# Engineering a nanobody against a DUF985 protein

The target is a DUF985 domain-containing protein from Corallococcus.

Target sequence: MVEELVRRLDLKPHPEGGYYRETYRAAFQVQTLRGRRSAGTAIYYLLQRGEFSAWHRVVGADELWLFHDGEPMALHLVHEDGRLESPVLGRDVTQGHQPQVLVPAGVLQAAEPLGAYTLVGCTVSPGFEFADFELPEAEAMVARHPAHEALLRRFAKAGPR

Starting nanobody, numbered sequentially along the chain: QVQLVESGGGLVQPGGSLRLSCAASGFSFSSRMMGWYRQAPGKQRELVARFISSGRTEYADSVKGRFTISGDNAKNTVYLQMNSLKPEDTAVYYCNAIELLGGHPSLYKDYWGQGTQVTVSS

The predicted pose of the binder on its target:
């Protein structure tokens, strides 16, 4: 199934695992408090068992994660005040899964599939630029949010040993 | 192919200074996507100094006031000025760069240089 999705959706391999493709970058731009930005961007994103989206945050823009196919995905959010949420992104609303999840600007996020694979869409509004990307170190996150140390370390950006 | 080449390491007495350089080639990087880490024998690699996306710099507490990161985007190069060096600064210093692969923050690849040895000994 994954091989077919990759082929049919023209997904590119990510060097660190998973597959992706940018599907939308609006030609229309808007002025924001952080400068000019595309009105929005979107991707396909596919993660397989054992792969994860490492902790990061987007400043000045909101993100939607949209379930498309496969098994459910755990999406972990740590808000600036330290509150943790872990919604399950998935198709089956009757099991409490959410077909889309909002990640507000400034919120730390990480994600992992709960089964063999998950295909999602991710949108960023206003559109994603490097200036809005933060990839914090594990020790900094733990110092800020010590109550969540185990989870923060589990999905922290890996560096070479 | 992407390469990060560190230079400027060496042996220096306590209180001395060194300036490290890291040049990126094979892909055009902004200096704002680069930083320095170090690893002492038997220890995990730790952040020393880096640019963050806002354009600000971030330093390990142990080097604040002594080390300064700077960059030259035209040369795809980042520097680490290390002053008032101490024996505990002895380590292999690694340059790191992040390449964004698409329009989403989860879509990145990091690159590491081979490292340059800094030894501070009396």
């Amino acid at each position: 199934m994954v091989e077919e999705l990759v082929r049919r959706l023209d997904l590119k391999p990510h060097p660190e695992g998973g597959y992706y493709r940018e599907t939308y970058r609006a030609a229309f731009q808007v002025q924001t408090l952080r400068g000019r930005r595309s009105a929005g961007t979107a991707i396909y994103y596919l993660l397989q068992r054992g792969e994860f989206s490492a902790w990061h945050r987007v400043v000045g823009a909101d993100e939607l994660w949209l379930f498309h196919d496969g098994e459910p995905m755990a999406l972990h959010l740590v808000h600036e005040d330290g509150r943790l949420e872990s919604p399950v992104l998935g198709r089956d609303v009757t099991q409490g899964h959410q077909p889309q999840v909002l990640v507000p600007a400034g919120v730390l996020q990480a994600a992992e599939p709960l089964g063999a694979y998950t295909l999602v869409g991710c949108t960023v509004s206003p559109g994603f630029e490097f200036a809005d990307f933060e990839l914090p170190e594990a020790e900094a996150m733990v110092a800020r949010h010590p109550a969540h140390e185990a989870l923060l370390r589990r999905f922290a950006k890996a560096g070479p040993r | 192919q992407v390469q990060l080449v560190e230079s400027g390491g060496g042996l220096v007495q306590p209180g001395g200074s060194l300036r490290l350089s890291c040049a990126a080639s094979g892909f055009s990087f902004s200096s704002r996507m680069m930083g320095w880490y170090r690893q002492a024998p038997g220890k995990q690699r730790e952040l020393v100094a880096r640019f963050i996306s806002s354009g600000r710099t971030e330093y390990a507490d142990s080097v604040k006031g002594r080390f300064t990161i700077s960059g030259d985007n035209a040369k795809n190069t980042v520097y680490l000025q290390m002053n008032s060096l101490k024996p505990e600064d002895t380590a292999v210093y690694y340059c790191n760069a992040i390449e964004l692969l698409g329009g989403h923050p989860s879509l990145y690849k990091d690159y590491w240089g081979q490292g340059t040895q800094v030894t501070v000994s009396s």

All structures and outcomes here are model predictions, untested by experiment.

## 1. Arg32Lys + Leu101Ile + Tyr108Asp

The binder's Arg32, in CDR1, grazes target Phe130. In CDR3, Leu101 lies against target His14 and Pro15, and Tyr108 against Leu135; their backbones hydrogen-bond to target Tyr20 and His14, respectively.

Computationally, this mutant binds less well than the start, which remains the working design. It cannot be placed reliably, perhaps because aspartate puts a charge on a hydrophobic surface.

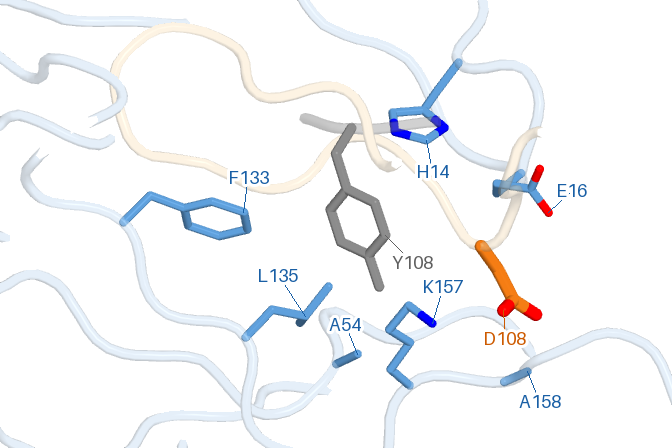
Tyr108Asp overlaid on the starting pose, with the old side chain gray, the new one orange, and target residues, including His14 and Leu135, blue. Here and below, any dashes link polar atoms that lie close in one sampled model; the text goes by what most predictions agree on, which may be fewer bonds.

## 2. Arg32Phe + Leu101Phe + Tyr108Phe

The same binder residues, facing target Phe130, His14, Pro15 and Leu135, all become phenylalanine. Predicted binding rises, and this becomes the working design.

Phe108 keeps its backbone hydrogen bond and adds target Ala54, His56, Phe133 and Lys157. Phe101 trades its hydrogen bond to target Tyr20 for packing, while Phe32 stays peripheral. Broader aromatic contact probably helps, though no mutation is isolated.

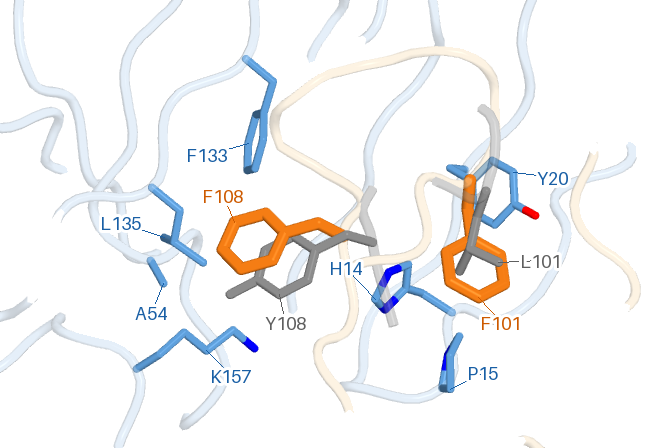
Tyr108Phe and Leu101Phe with target His14, Tyr20, Phe133 and Leu135.

## 3. Pro105Lys + Leu107Gly

In CDR3, Pro105 rests against target His56, Val58, Phe128 and Phe133, and Leu107 against target His14, Tyr20, Ile43 and Tyr45.

The predicted result is a large loss, with no dependable pose. The mutations probably loosen the loop and remove nonpolar packing.

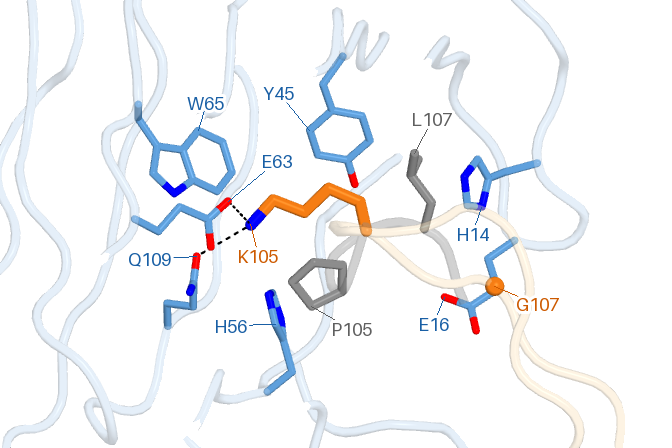
Pro105Lys and Leu107Gly with target His14, Tyr45, His56 and Glu63.

## 4. Leu100Ile + Pro105Leu + Ser106Met

The binder's Leu100 touches target Phe128 and Phe130, Pro105 sits as before, and Ser106 meets target Tyr45. Applied to the working design, these CDR3 mutations disfavor modelled binding.

The pose shifts. Met106 adds target Ser53, His56 and Trp65, and Ile100 meets Phe130 and Phe133, but Leu105 only brushes Phe133. Losing proline's fit may outweigh the additions.

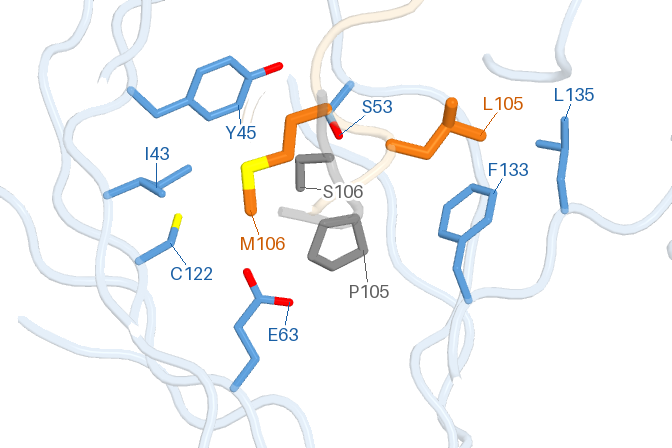
Ser106Met and Pro105Leu with target Tyr45, Ser53 and Phe133.

## 5. Arg56Tyr + Gly103Ser + Leu107Lys + Phe108Ile

Arg56, in CDR2, lies near target Arg34, and the binder's Gly103 skims target Glu22, Arg25 and Phe128. Leu107 and Phe108 make the broad contacts described above.

The combination makes for a far worse predicted binder with no reliable placement. Burying lysine and removing an aromatic ring are plausible causes.

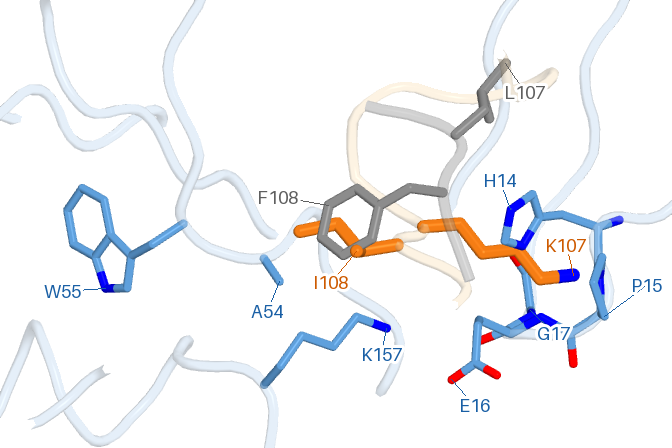
Phe108Ile and Leu107Lys overlaid on the earlier pose, with target His14, Ala54 and Lys157.

## 6. Leu100Phe

The binder's Leu100 leans on target Phe128 and Phe130. Computationally, the mutant binds far better and becomes the working design.

Phe100 keeps both partners and adds target Phe133. This mutation alone accounts for the gain, probably because a ring fills the aromatic cluster better than leucine, even though framework hydrogen bonds to target Glu137 and Glu139 disappear.

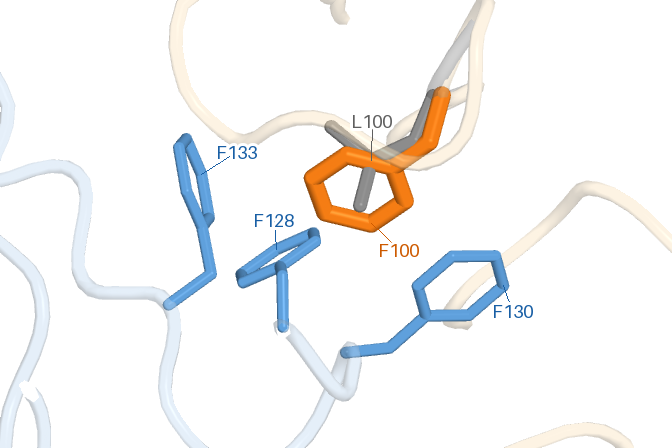
Leu100Phe with target Phe128, Phe130 and Phe133.

## 7. Ser53Asn + Asp110Leu

The binder's Ser53, in CDR2, grazes target Phe130. Its Asp110, in CDR3, touches target Leu135 and forms a salt bridge with Lys157.

Predicted binding rises, and both mutations are kept. Asn53 settles against Phe130, while Leu110 retains Leu135 without the salt bridge. Closer packing, or a nonpolar partner for Leu135, may explain the gain.

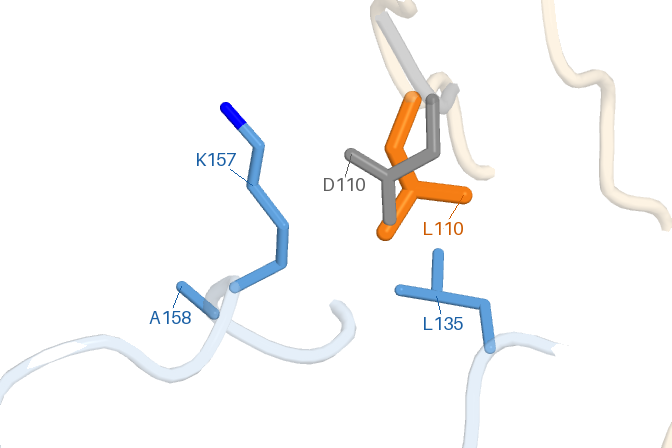
Asp110Leu with target Leu135, Lys157 and Ala158.

## 8. Gly102Ser + Ser106Gly + Leu110Gly

In CDR3, Gly102 lightly contacts target Tyr20, Glu22 and Ile43, while Ser106 and Leu110 meet target Tyr45 and Leu135, respectively.

The prediction is a large loss, and no trustworthy pose emerges. The new glycines may cost both packing and loop rigidity.

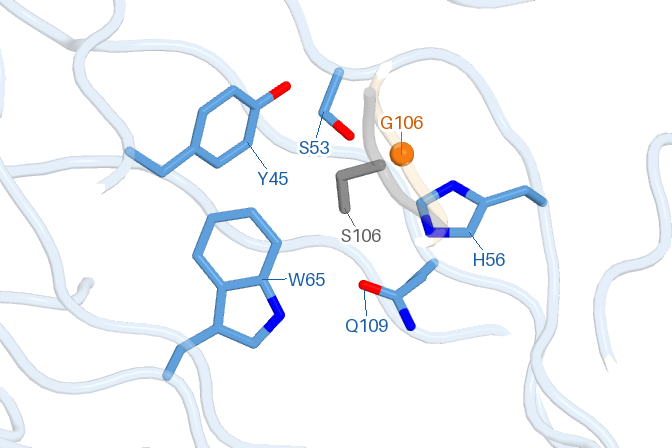
Ser106Gly with target Tyr45, Ser53 and His56.

## 9. Arg56Asp

The binder's Arg56 now sits near the like charge of target Arg37. Reversing its charge is binding-neutral in the model, so the working design stands.

Asp56 finds no steady partner, which suggests that the repulsion costs little.

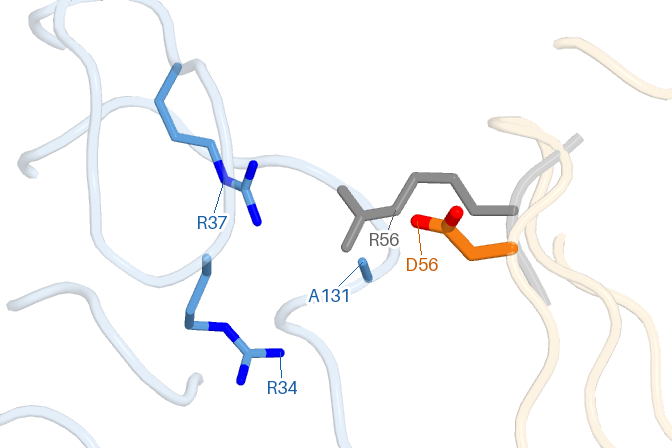
Arg56Asp with target Arg34, Arg37 and Ala131.

## 10. Glu58Trp

Glu58, in CDR2, just reaches target Ala131. Tryptophan makes for an essentially unchanged predicted binder and is not kept.

The ring makes no lasting target contact, so its bulk apparently goes unused.

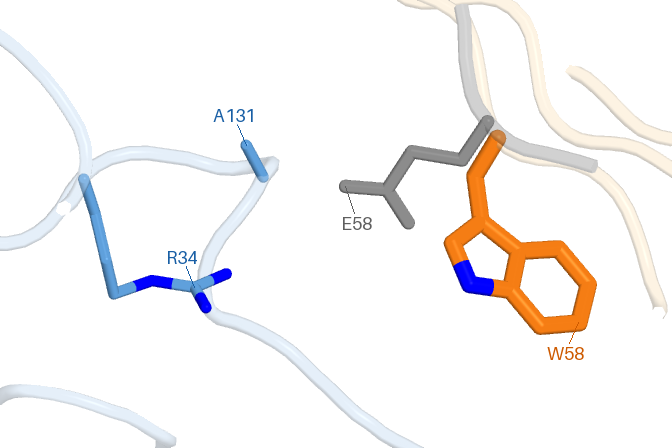
Glu58Trp with target Arg34 and Ala131.

## 11. Arg56Ser + Gly102His

The binder's Arg56 neighbors target Arg37, and its Gly102 skims target Tyr20, Glu22 and Ile43. Computationally, this mutant binds less well than the working design.

Ser56 has no steady contact. His102 presses against Tyr20 and Glu22 and makes a backbone hydrogen bond to target Arg25. These added contacts do not explain the loss; the loop may need glycine's small size or backbone freedom.

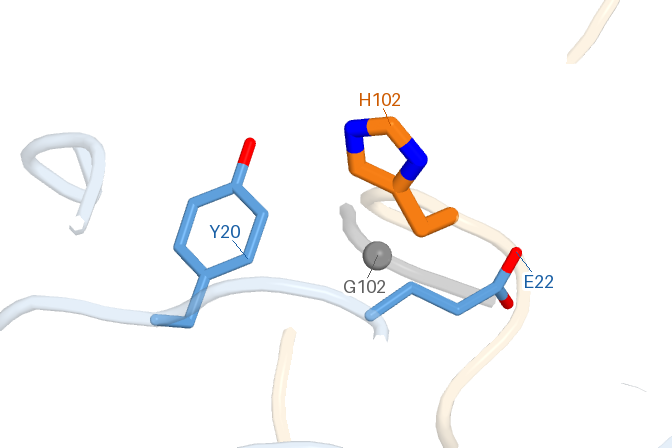
Gly102His with target Tyr20 and Glu22.

## 12. Gly102Lys + Pro105Ser + Ser106Val + Phe108Met

In the binder, Gly102 lies near target Tyr20, Pro105 against target Val58, Val124, Phe128 and Phe133, and Ser106 against target Tyr45. Phe108 covers target His56, Phe133, Leu135 and Lys157.

Predicted binding drops sharply, leaving no credible pose. Loop shape and packing probably both suffer, but the mutations' effects cannot be separated.

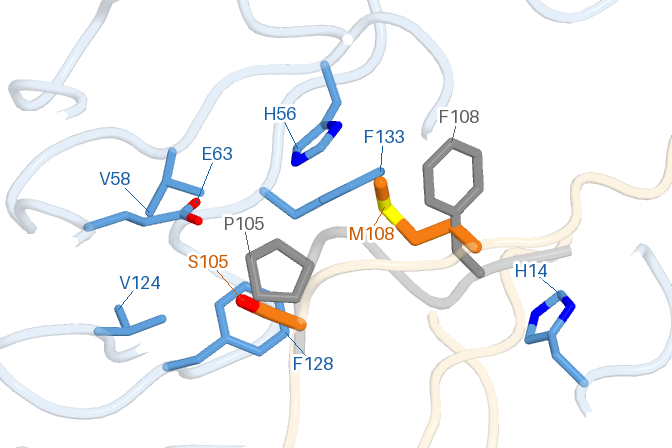
Phe108Met and Pro105Ser overlaid on the earlier pose, with target His56, Val58, Phe128 and Phe133.

## 13. Met33Leu

Met33, in CDR1, touches target Phe130 and Phe133. The computed outcome for leucine is a loss.

Leu33 keeps Phe130 but loses Phe133, and the binder's Asn53 and Ile98 also lose packing. Methionine's longer, unbranched chain seems better able to span the target's rings.

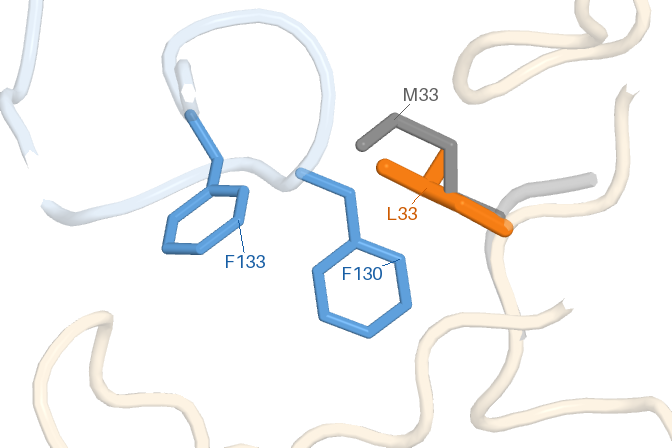
Met33Leu with target Phe130 and Phe133.

## 14. Ser106Arg

The binder's Ser106 rests against target Tyr45. Applied to the working design, arginine strongly disfavors predicted binding.

Arg106 adds packing with target His56, Trp65 and Cys122, hydrogen bonds to target Ser53 and Gln109, and a salt bridge with target Glu63, while the binder's Arg50 loses hydrogen bonds. Contacts alone do not explain so large a loss. Confining a long, charged side chain may cost more than its new interactions repay.

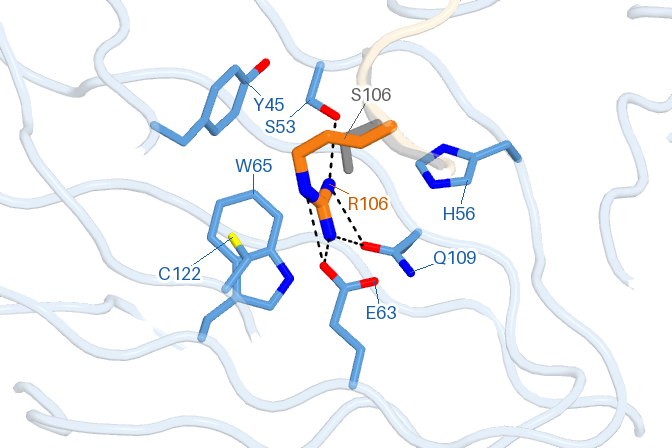
Ser106Arg with target Tyr45, Ser53, Glu63 and Gln109.

## 15. Ser31Asp + Ile52Val + Arg56Asp + Glu58Lys

Ser31, in CDR1, brushes target Phe130. In CDR2, Ile52 rests on target Ala131, Glu58 grazes it, and Arg56 lies near target Arg37.

The combination makes for a better predicted binder and is kept. Lys58 forms a salt bridge with target Glu134, Val52 adds Phe130, Asp56 touches Ala131, and Asp31 stays peripheral. Since Arg56Asp alone is neutral, the gain probably depends on its companions, though none is isolated.

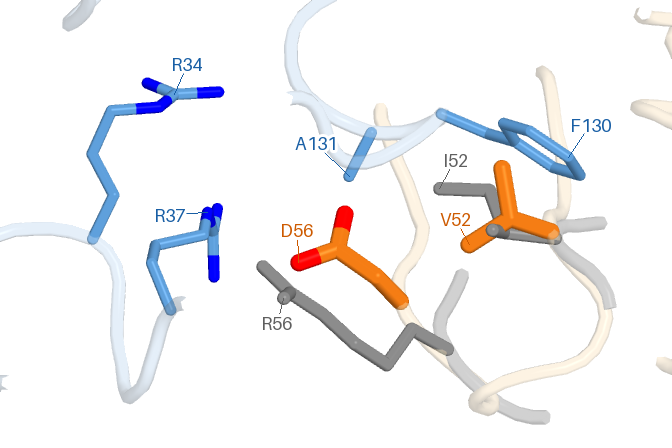
Ile52Val and Arg56Asp with target Arg34, Arg37, Phe130 and Ala131.

## What the predictions favor

Mutant 15 is the best overall and is predicted to bind far better than the start. It carries Ser31Asp + Arg32Phe + Ile52Val + Ser53Asn + Arg56Asp + Glu58Lys + Leu100Phe + Leu101Phe + Tyr108Phe + Asp110Leu.

Final sequence: QVQLVESGGGLVQPGGSLRLSCAASGFSFSDFMMGWYRQAPGKQRELVARFVNSGDTKYADSVKGRFTISGDNAKNTVYLQMNSLKPEDTAVYYCNAIEFFGGHPSLFKLYWGQGTQVTVSS

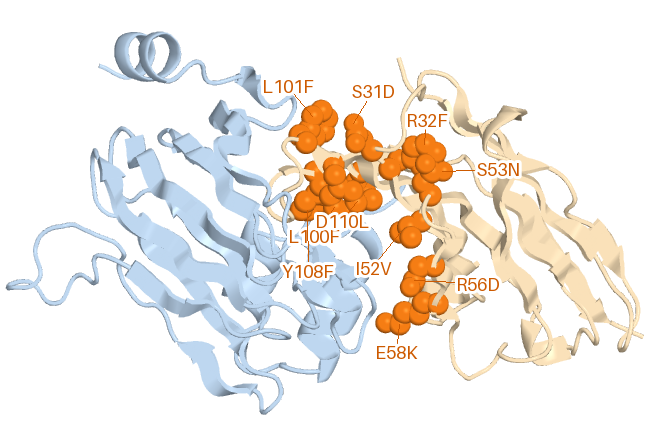
The final complex, with the target pale blue, the binder pale orange, and side chains that differ from the start as orange spheres.

The predictions favor an interface carried by a largely hydrophobic CDR3. The clearest preference is phenylalanine at binder position 100, against target Phe128, Phe130 and Phe133, supported by methionine at position 33. The binder's Phe101, Phe108 and Leu110 also suit their surfaces, as do Val52 and a Lys58 paired with target Glu134, although these succeed in combinations and are not tested singly.

The predictions also favor keeping the loop's center intact: flexible Gly102, rigid Pro105, small polar Ser106 and nonpolar Leu107. Every mutant altering these fares worse, though only Ser106Arg is tested alone. Avoid adding charge or bulk there, or stripping side chains to glycine, and do not assume that more contacts mean stronger predicted binding.